The target is an SCP2 domain-containing protein from Bacillales, possibly just one domain of it. The site combines a helix near its N-terminus with neighbouring strands, and the binder is a nanobody.

Target: MIGMGRLLFELGERLQGKAHLQFITAGWERSIRIVVDDSPSQWQLTIAKGVASWDVWTEEQPADLIIRGAEKQMQMLFGGDELVYVLAKEKVHIAGPLRDQLKLDAILRLTCR

Starting design: QVQLQESGGGLVQAGGSLRLSCAASGTVSRINSAGWYRQAPGKERELVAGIISNGETFYADSVKSRFTISRDNAKNTVYLQMNSLKPEDTAVYYCAAVIIGRDRGRYWGQGTQVTVSS

Here is the predicted structure of the unmutated complex.
């Protein structure tokens, strides 16, 4: 199990490698707060202009979407395996506008290997 | 527009050291994350080391304890200190960085050759 920082770094690499992901993310700028139930740290993932960036979350950073779950589920959700992603999606809680949740789902599935 | 330029490559004997630099120029507001990659002839490009915004670092198993990635935010530069070099470290080394702010994007350098002779 790799750390959350490396996991998100590798997600960003997969996002950048595909032209259709650049098209789908064009004009879609959203922040996603990642709350890991069994960890003191929270993460903020930002997808803007087809590029993913991340930081440790602070209270000063609002979020458009919130994903909450155990670290194991985050590894499965962001790890780039489509079957594993589908299983993890059923075990995490995602809050925020439904349209944005569906877009994020499409993005995450398309970053899978 | 942002450009990354690697420097510091060259020929070195096994057991030696090199320090690679990756300087970001242009409209650089902030480096969010960066990585060093290498590609040897006939092999796929592989991630060697990464550094993220909170300073956390990670390494490929093949270089762990021998290589150190670091950054100097004032100079918009990322470094790779390579110690105890081996012939199998011979490759073209590339840097990539995620830039946020005005010219947000992920950028690649053109590469610098590292050759380790026995």
């Amino acid at each position: 199990m790799i750390g959350m920082g490396r996991l998100l770094f590798e997600l960003g690499e997969r996002l950048q490698g595909k032209a259709h992901l650049q098209f789908i993310t064009a004009g879609w700028e959203r922040s996603i707060r990642i709350v890991v139930d069994d960890s003191p740290s929270q993460w903020q993932l930002t997808i803007a202009k087809g590029v993913a960036s991340w930081d440790v979350w602070t209270e000063e950073q609002p979020a458009d979407l919130i994903i909450r779950g155990a670290e194991k589920q985050m590894q499965m959700l962001f790890g780039g395996d489509e079957l594993v992603y589908v299983l993890a999606k059923e075990k995490v809680h995602i809050a925020g506008p439904l349209r944005d949740q569906l877009k994020l789902d499409a993005i995450l599935r398309l970053t899978c290997r | 527009q942002v450009q990354l330029q690697e420097s510091g490559g060259g020929l070195v004997q096994a057991g030696g050291s090199l320090r690679l630099s990756c300087a970001a120029s242009g409209t650089v507001s902030r480096i969010n994350s960066a990585g060093w990659y290498r590609q040897a002839p006939g092999k796929e490009r592989e991630l060697v080391a990464g550094i993220i915004s909170n300073g956390e670092t990670f390494y490929a198993d093949s270089v762990k304890s021998r290589f150190t990635i670091s950054r100097d935010n004032a100079k918009n530069t990322v470094y790779l200190q390579m110690n105890s070099l081996k012939p199998e470290d011979t490759a073209v080394y590339y840097c990539a960085a995620v830039i946020i702010g005005r010219d947000r994007g992920r950028y690649w350098g053109q590469g610098t050759q590292v050759t380790v002779s026995s």

Numbering runs sequentially along each chain, not by an antibody scheme. All structures and outcomes here come from computed models of the interface, not from measurement. Each trial edits the reference, meaning the best binder so far.

Problem: What does R106F, in CDR3, do to predicted binding?

Solution: It improves it, and this variant becomes the reference. Arg106 lies against target Glu13 and Gln16, forming a salt bridge with Glu13. Phe106 keeps both neighbours and adds Phe9 and Gly12, while binder Arg45 takes over the salt bridge. The ring probably suits the flat patch that glycine leaves on the helix, though binder Arg30 loses its salt bridge to target Asp55.

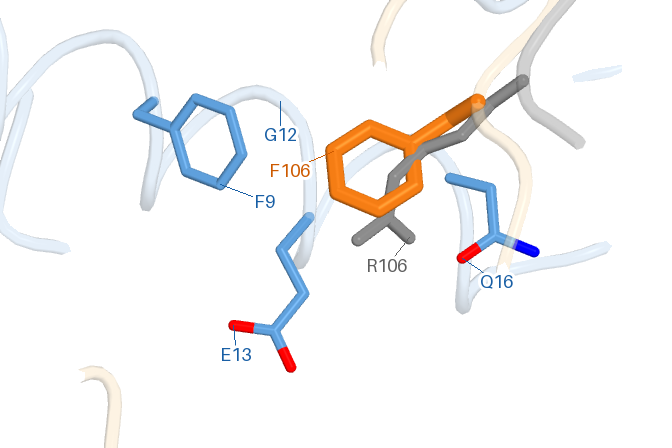
R106F beside target Phe9, Gly12, Glu13 and Gln16, with the old side chain gray, the new one orange and target residues blue. In every panel, a dashed line is a polar contact in that particular model; the text goes by what most predictions agree on, which may be fewer bonds.

Problem: Does G35D, in CDR1, weaken or strengthen modelled binding?

Solution: It weakens it greatly. Gly35 just grazes target Phe9, and with Asp35 the binder finds no reliable placement. There is probably little room for a charged side chain beside that hydrophobic ring.

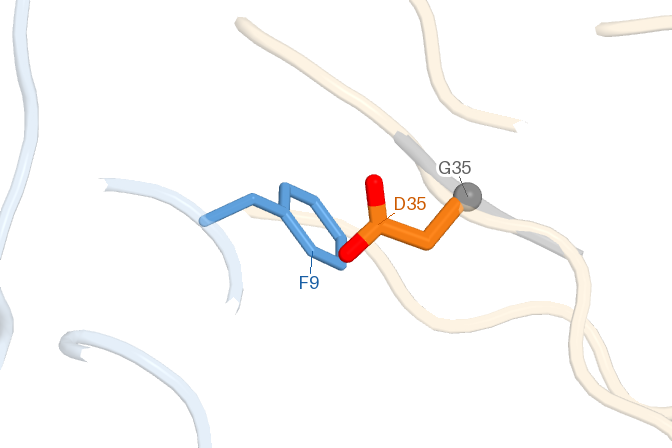
G35D near target Phe9, with the variant laid onto the earlier pose.

Problem: If built, would a variant with A34I in CDR1 and F58Q in CDR2 outbind the reference?

Solution: Probably not; it is predicted to fall far short. Ala34 skims target Phe9, while Phe58 covers Gly5, Arg6 and Phe9. The variant docks differently: Ile34 makes no consistent contact, and Gln58 hydrogen-bonds to the backbone of target Ile2. Either edit could be responsible.

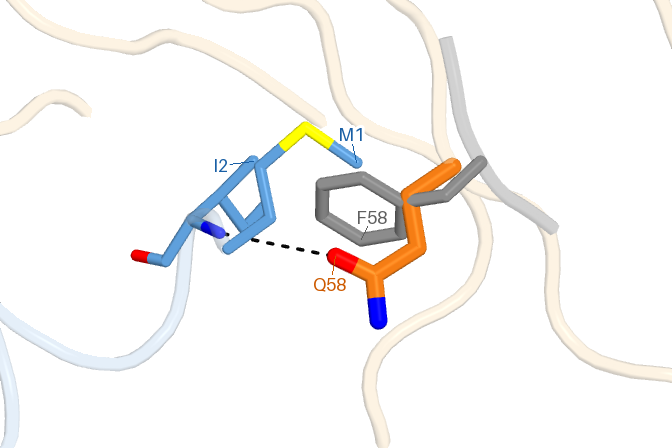
F58Q near target Met1 and Ile2, with the old binder laid onto the new pose.

Problem: After S33V in CDR1 together with F58Q, does the binder attach better?

Solution: No, it is expected to attach far less well. Ser33 rests against target Phe9 and Trp54 in the reference, but the variant has no dependable pose. F58Q is shared with the previous trial, which casts suspicion on losing the ring.

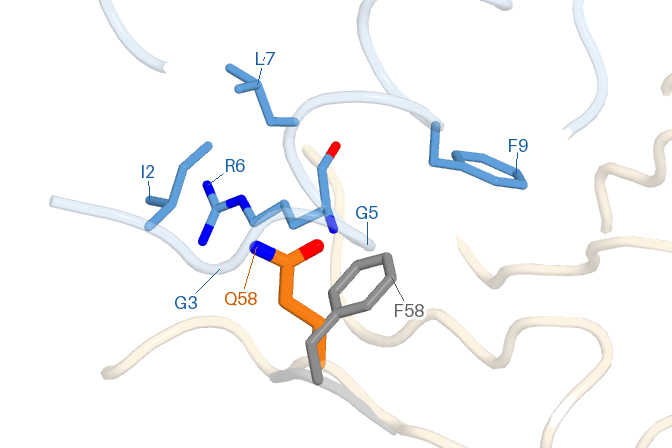
F58Q on the earlier pose, near target Ile2, Gly3, Gly5, Arg6, Leu7 and Phe9.

Problem: What is the predicted effect of F58E with F106Y?

Solution: Strongly negative. Both phenylalanines touch target Phe9, and after their replacement the model cannot settle on a complex. Adding charge and a hydroxyl around that ring plausibly disrupts hydrophobic packing, but the two effects cannot be separated.

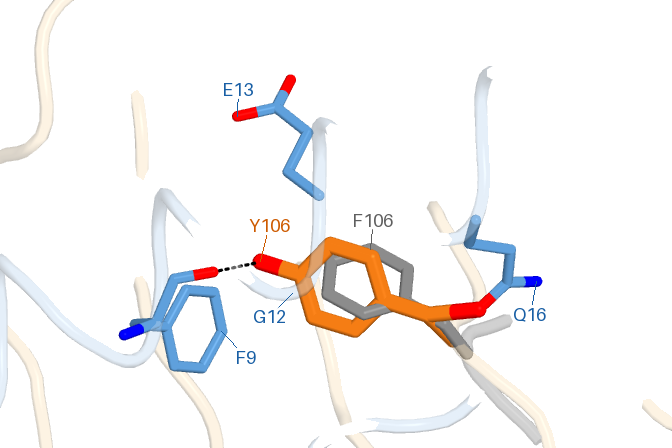
F106Y beside target Phe9, Gly12, Glu13 and Gln16.

Problem: Does E56N, in CDR2, loosen or tighten computed binding?

Solution: Neither, so the reference stays. Glu56 only brushes target Trp43, and Asn56 has no lasting partner. Binder Ile52 loses touch with target Gly5 at no evident cost.

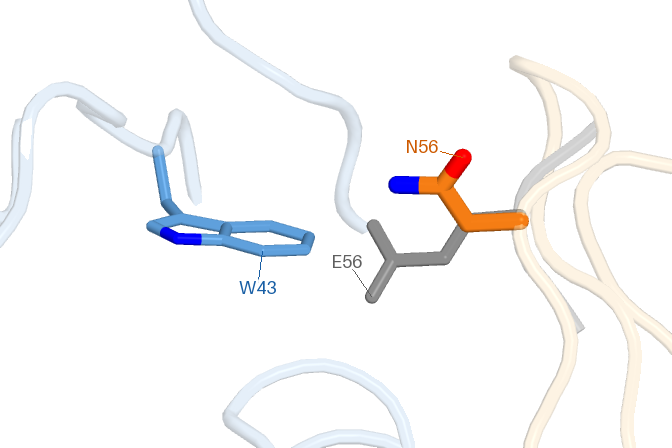
E56N near target Trp43.

Problem: Would a binder carrying N54G, in CDR2, beat the reference?

Solution: Probably not; they are predicted to be even. Asn54 leans on target Val56, whereas Gly54 merely grazes Asp55. That peripheral packing seems dispensable.

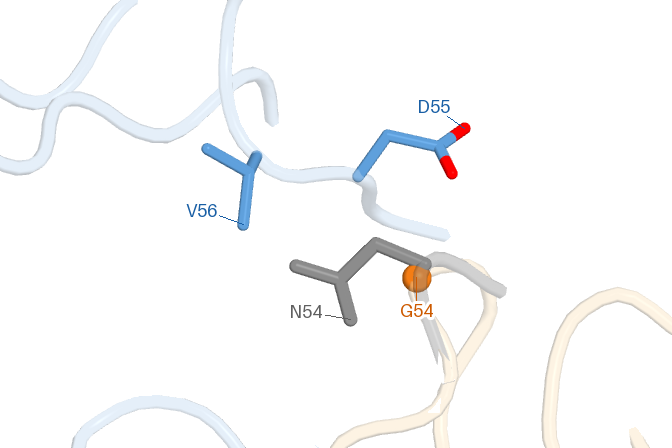
N54G near target Asp55 and Val56.

Problem: Can you say whether Y59F in CDR2 plus G105D in CDR3 improves attachment?

Solution: It does not; modelled attachment is poorer. Before and after, position 59 hardly reaches target Arg6, and position 105 hardly reaches Val51. Binder Asn32 gains a hydrogen bond to target Asp55, while binder Arg104 leaves target Ala48. These shifts do not clearly explain the decline.

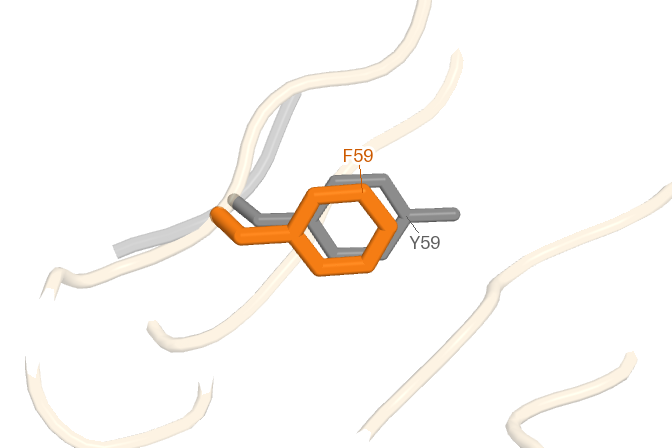
Y59F, with no target residue close enough to draw.

Problem: How does I100N, in CDR3, affect predicted binding?

Solution: Neutrally. Ile100's faint contact with target Ser53 becomes a hydrogen bond, and binder Arg104 gains a salt bridge to target Glu29. However, binder Phe58 slips off target Gly5 and Phe9, so gains and losses may cancel.

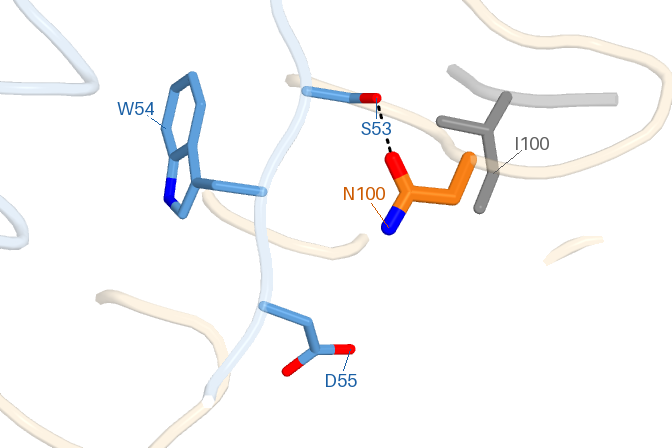
I100N near target Ser53, Trp54 and Asp55.

Problem: Does F58Y weaken or strengthen binding in the model?

Solution: It weakens it. Phe58 spans target Gly5, Arg6 and Phe9, but Tyr58 keeps only Arg6. Aromaticity alone is not enough, perhaps because the hydroxyl fits poorly against this stretch of helix.

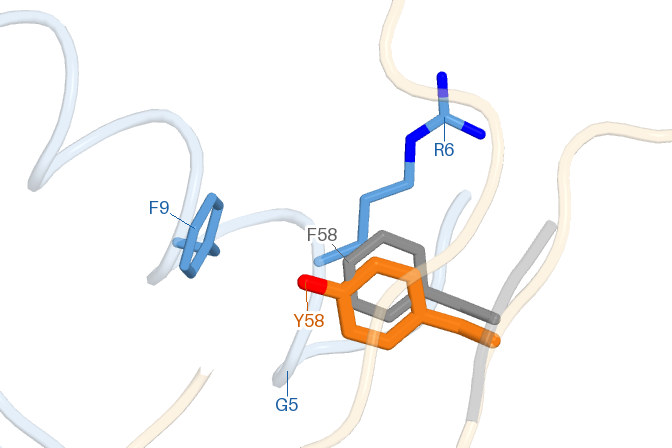
F58Y beside target Gly5, Arg6 and Phe9.

Problem: Assuming R104M, in CDR3, were made, would it outdo the reference?

Solution: Probably not; the prediction is a tie. Arg104 lies along target Ala48 and Val51 and hydrogen-bonds to Ser53. Met104 gives up that bond, keeps the packing and adds Lys49. A long side chain may matter more here than a charge.

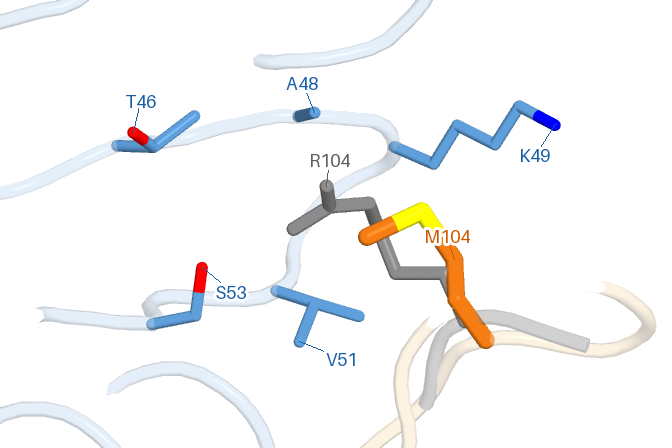
R104M near target Thr46, Ala48, Lys49, Val51 and Ser53.

Problem: With S33V and E56N combined, does the binder hold on better?

Solution: Yes, it is predicted to, and both edits enter the reference. Val33 meets target Phe9 and Trp54 as serine does, but offers these rings a nonpolar surface. Binder Ala96 also reaches target Phe9, while Asn56 gives up Glu56's glancing contact with target Trp43. Since E56N alone is neutral, valine is the likely source of the gain, which further implicates F58Q in the earlier S33V pairing.

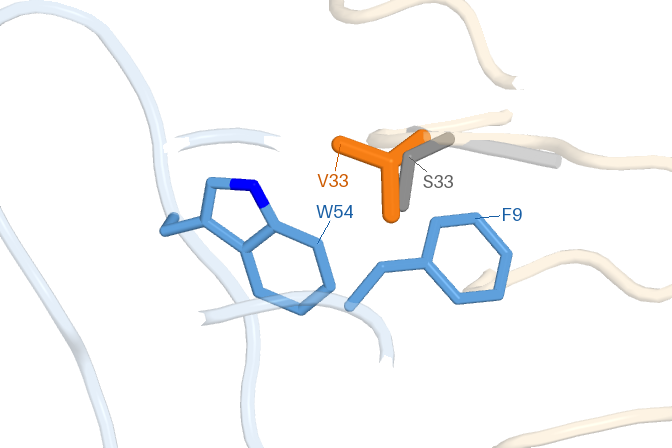
S33V beside target Phe9 and Trp54.

Problem: What do A34Y and F58A together do to computed binding?

Solution: They damage it severely, leaving no trustworthy pose. Tyrosine adds bulk where Ala34 only skims target Phe9, and Ala58 removes the ring covering Gly5, Arg6 and Phe9. Crowding, lost packing or both could be at work.

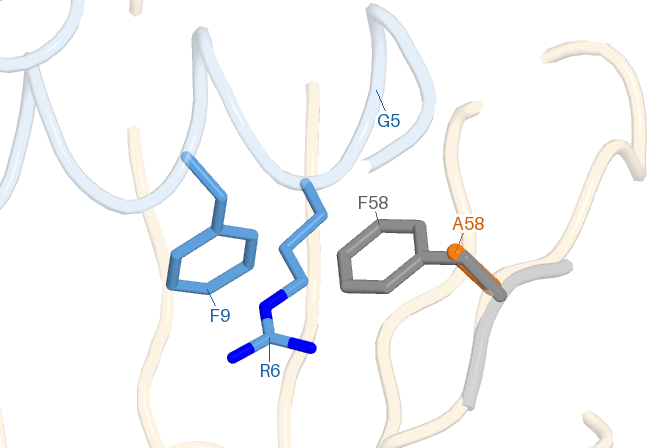
F58A on the earlier pose, near target Gly5, Arg6 and Phe9.

Problem: Do I52L in CDR2 and G105M weaken or strengthen predicted binding?

Solution: They weaken it sharply. Leu52 touches target Trp43 as Ile52 does, and position 105 stays at the fringe of target Val51. Binder Asp103 gains a salt bridge to target Lys49, but binder Arg104 loses its hydrogen bonds to the backbone of target Thr46 and Ala48. CDR3 may have shifted, though neither edit is isolated.

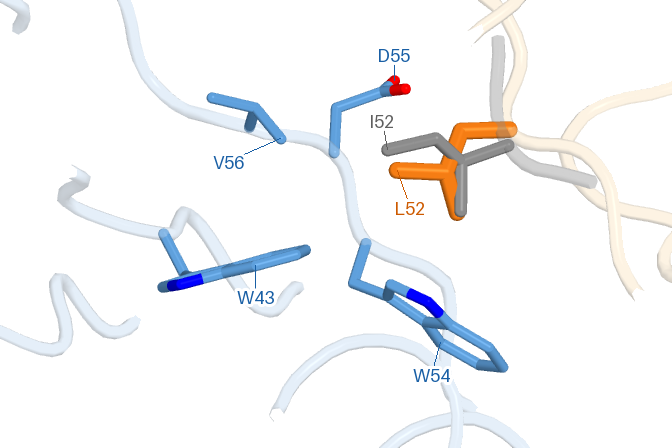
I52L near target Trp43, Trp54, Asp55 and Val56.

Problem: Would a binder with G105K alone surpass the reference?

Solution: Probably not; it is modelled as far weaker. Like glycine, Lys105 scarcely meets target Val51. Binder Arg104 again loses those backbone bonds, and binder Ala96 leaves target Phe9. The effect looks indirect, perhaps a change in loop shape that this version of the interface accommodates poorly.

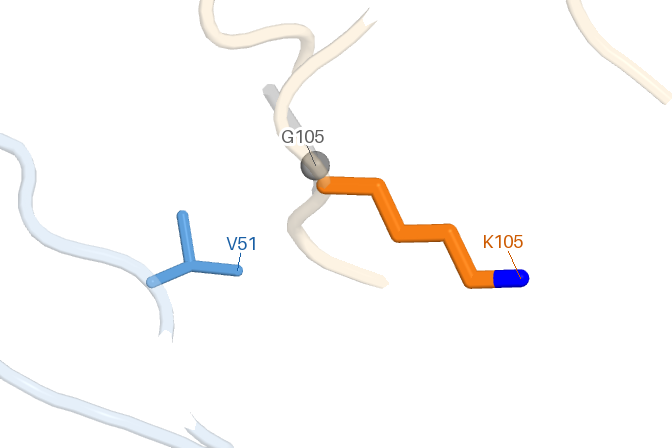
G105K near target Val51.

Problem: Does the binder attach better after I52S together with G105K?

Solution: Yes, in the prediction it does, and both edits are kept. Where Ile52 touches target Trp43, Ser52 nestles against Trp54 and Asp55 and hydrogen-bonds to Asp55. Binder Asn54 adds a backbone hydrogen bond to that aspartate, though binder Ser53 loses its own bond to it. Binder Asn32 trades a bond to the backbone of target Trp54 for one to target Ser53. Lys105 remains marginal.

Since G105K alone does badly, Ser52 makes the difference, probably by letting CDR2 settle against the strand. Whether lysine contributes anything is unknown, because I52S is never tried alone.

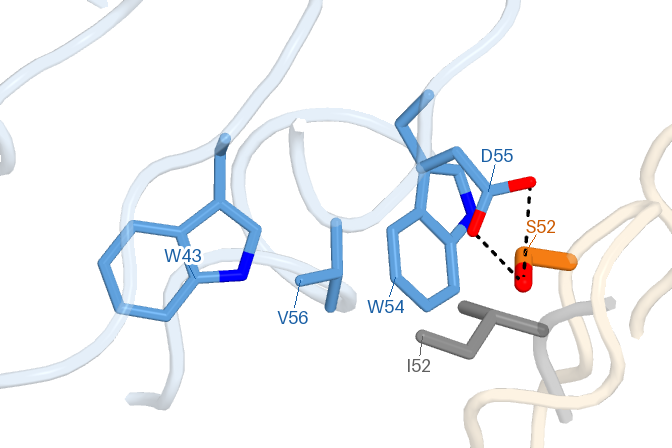
I52S near target Trp43, Trp54, Asp55 and Val56.

The best design overall carries S33V, I52S, E56N, G105K and R106F. Its interface is confidently modelled, and it is predicted to bind far better than the start.

Final design: QVQLQESGGGLVQAGGSLRLSCAASGTVSRINVAGWYRQAPGKERELVAGISSNGNTFYADSVKSRFTISRDNAKNTVYLQMNSLKPEDTAVYYCAAVIIGRDRKFYWGQGTQVTVSS

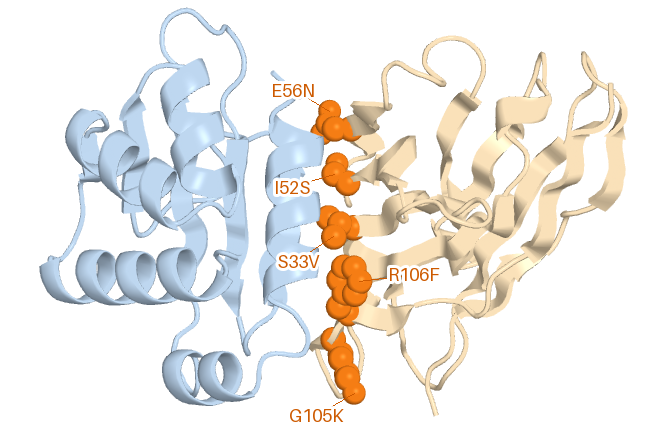
The whole final complex, with the target pale blue, the binder pale orange and side chains that differ from the start as orange spheres.

So what does this target want? The predictions favor a largely hydrophobic surround for its Phe9, supplied by binder Val33, Phe58 and Phe106, with framework Tyr37 and Leu47. Binder Tyr37 also hydrogen-bonds to target Glu13.

Around target Asp55, they favor small polar side chains: binder Ser52, Asn54 and Asn56 all hydrogen-bond to it in the final model, although only serine has clear evidence of a benefit. Along target Ala48 and Val51, binder position 104 accepts a long side chain, either arginine or methionine.

The predictions argue against replacing binder Phe58, even with tyrosine, and against aspartate at position 35. Bulk at position 34 is suspect, though never tested alone. Replacing binder Gly105 calls for caution, since the only such variant that improves also carries Ser52.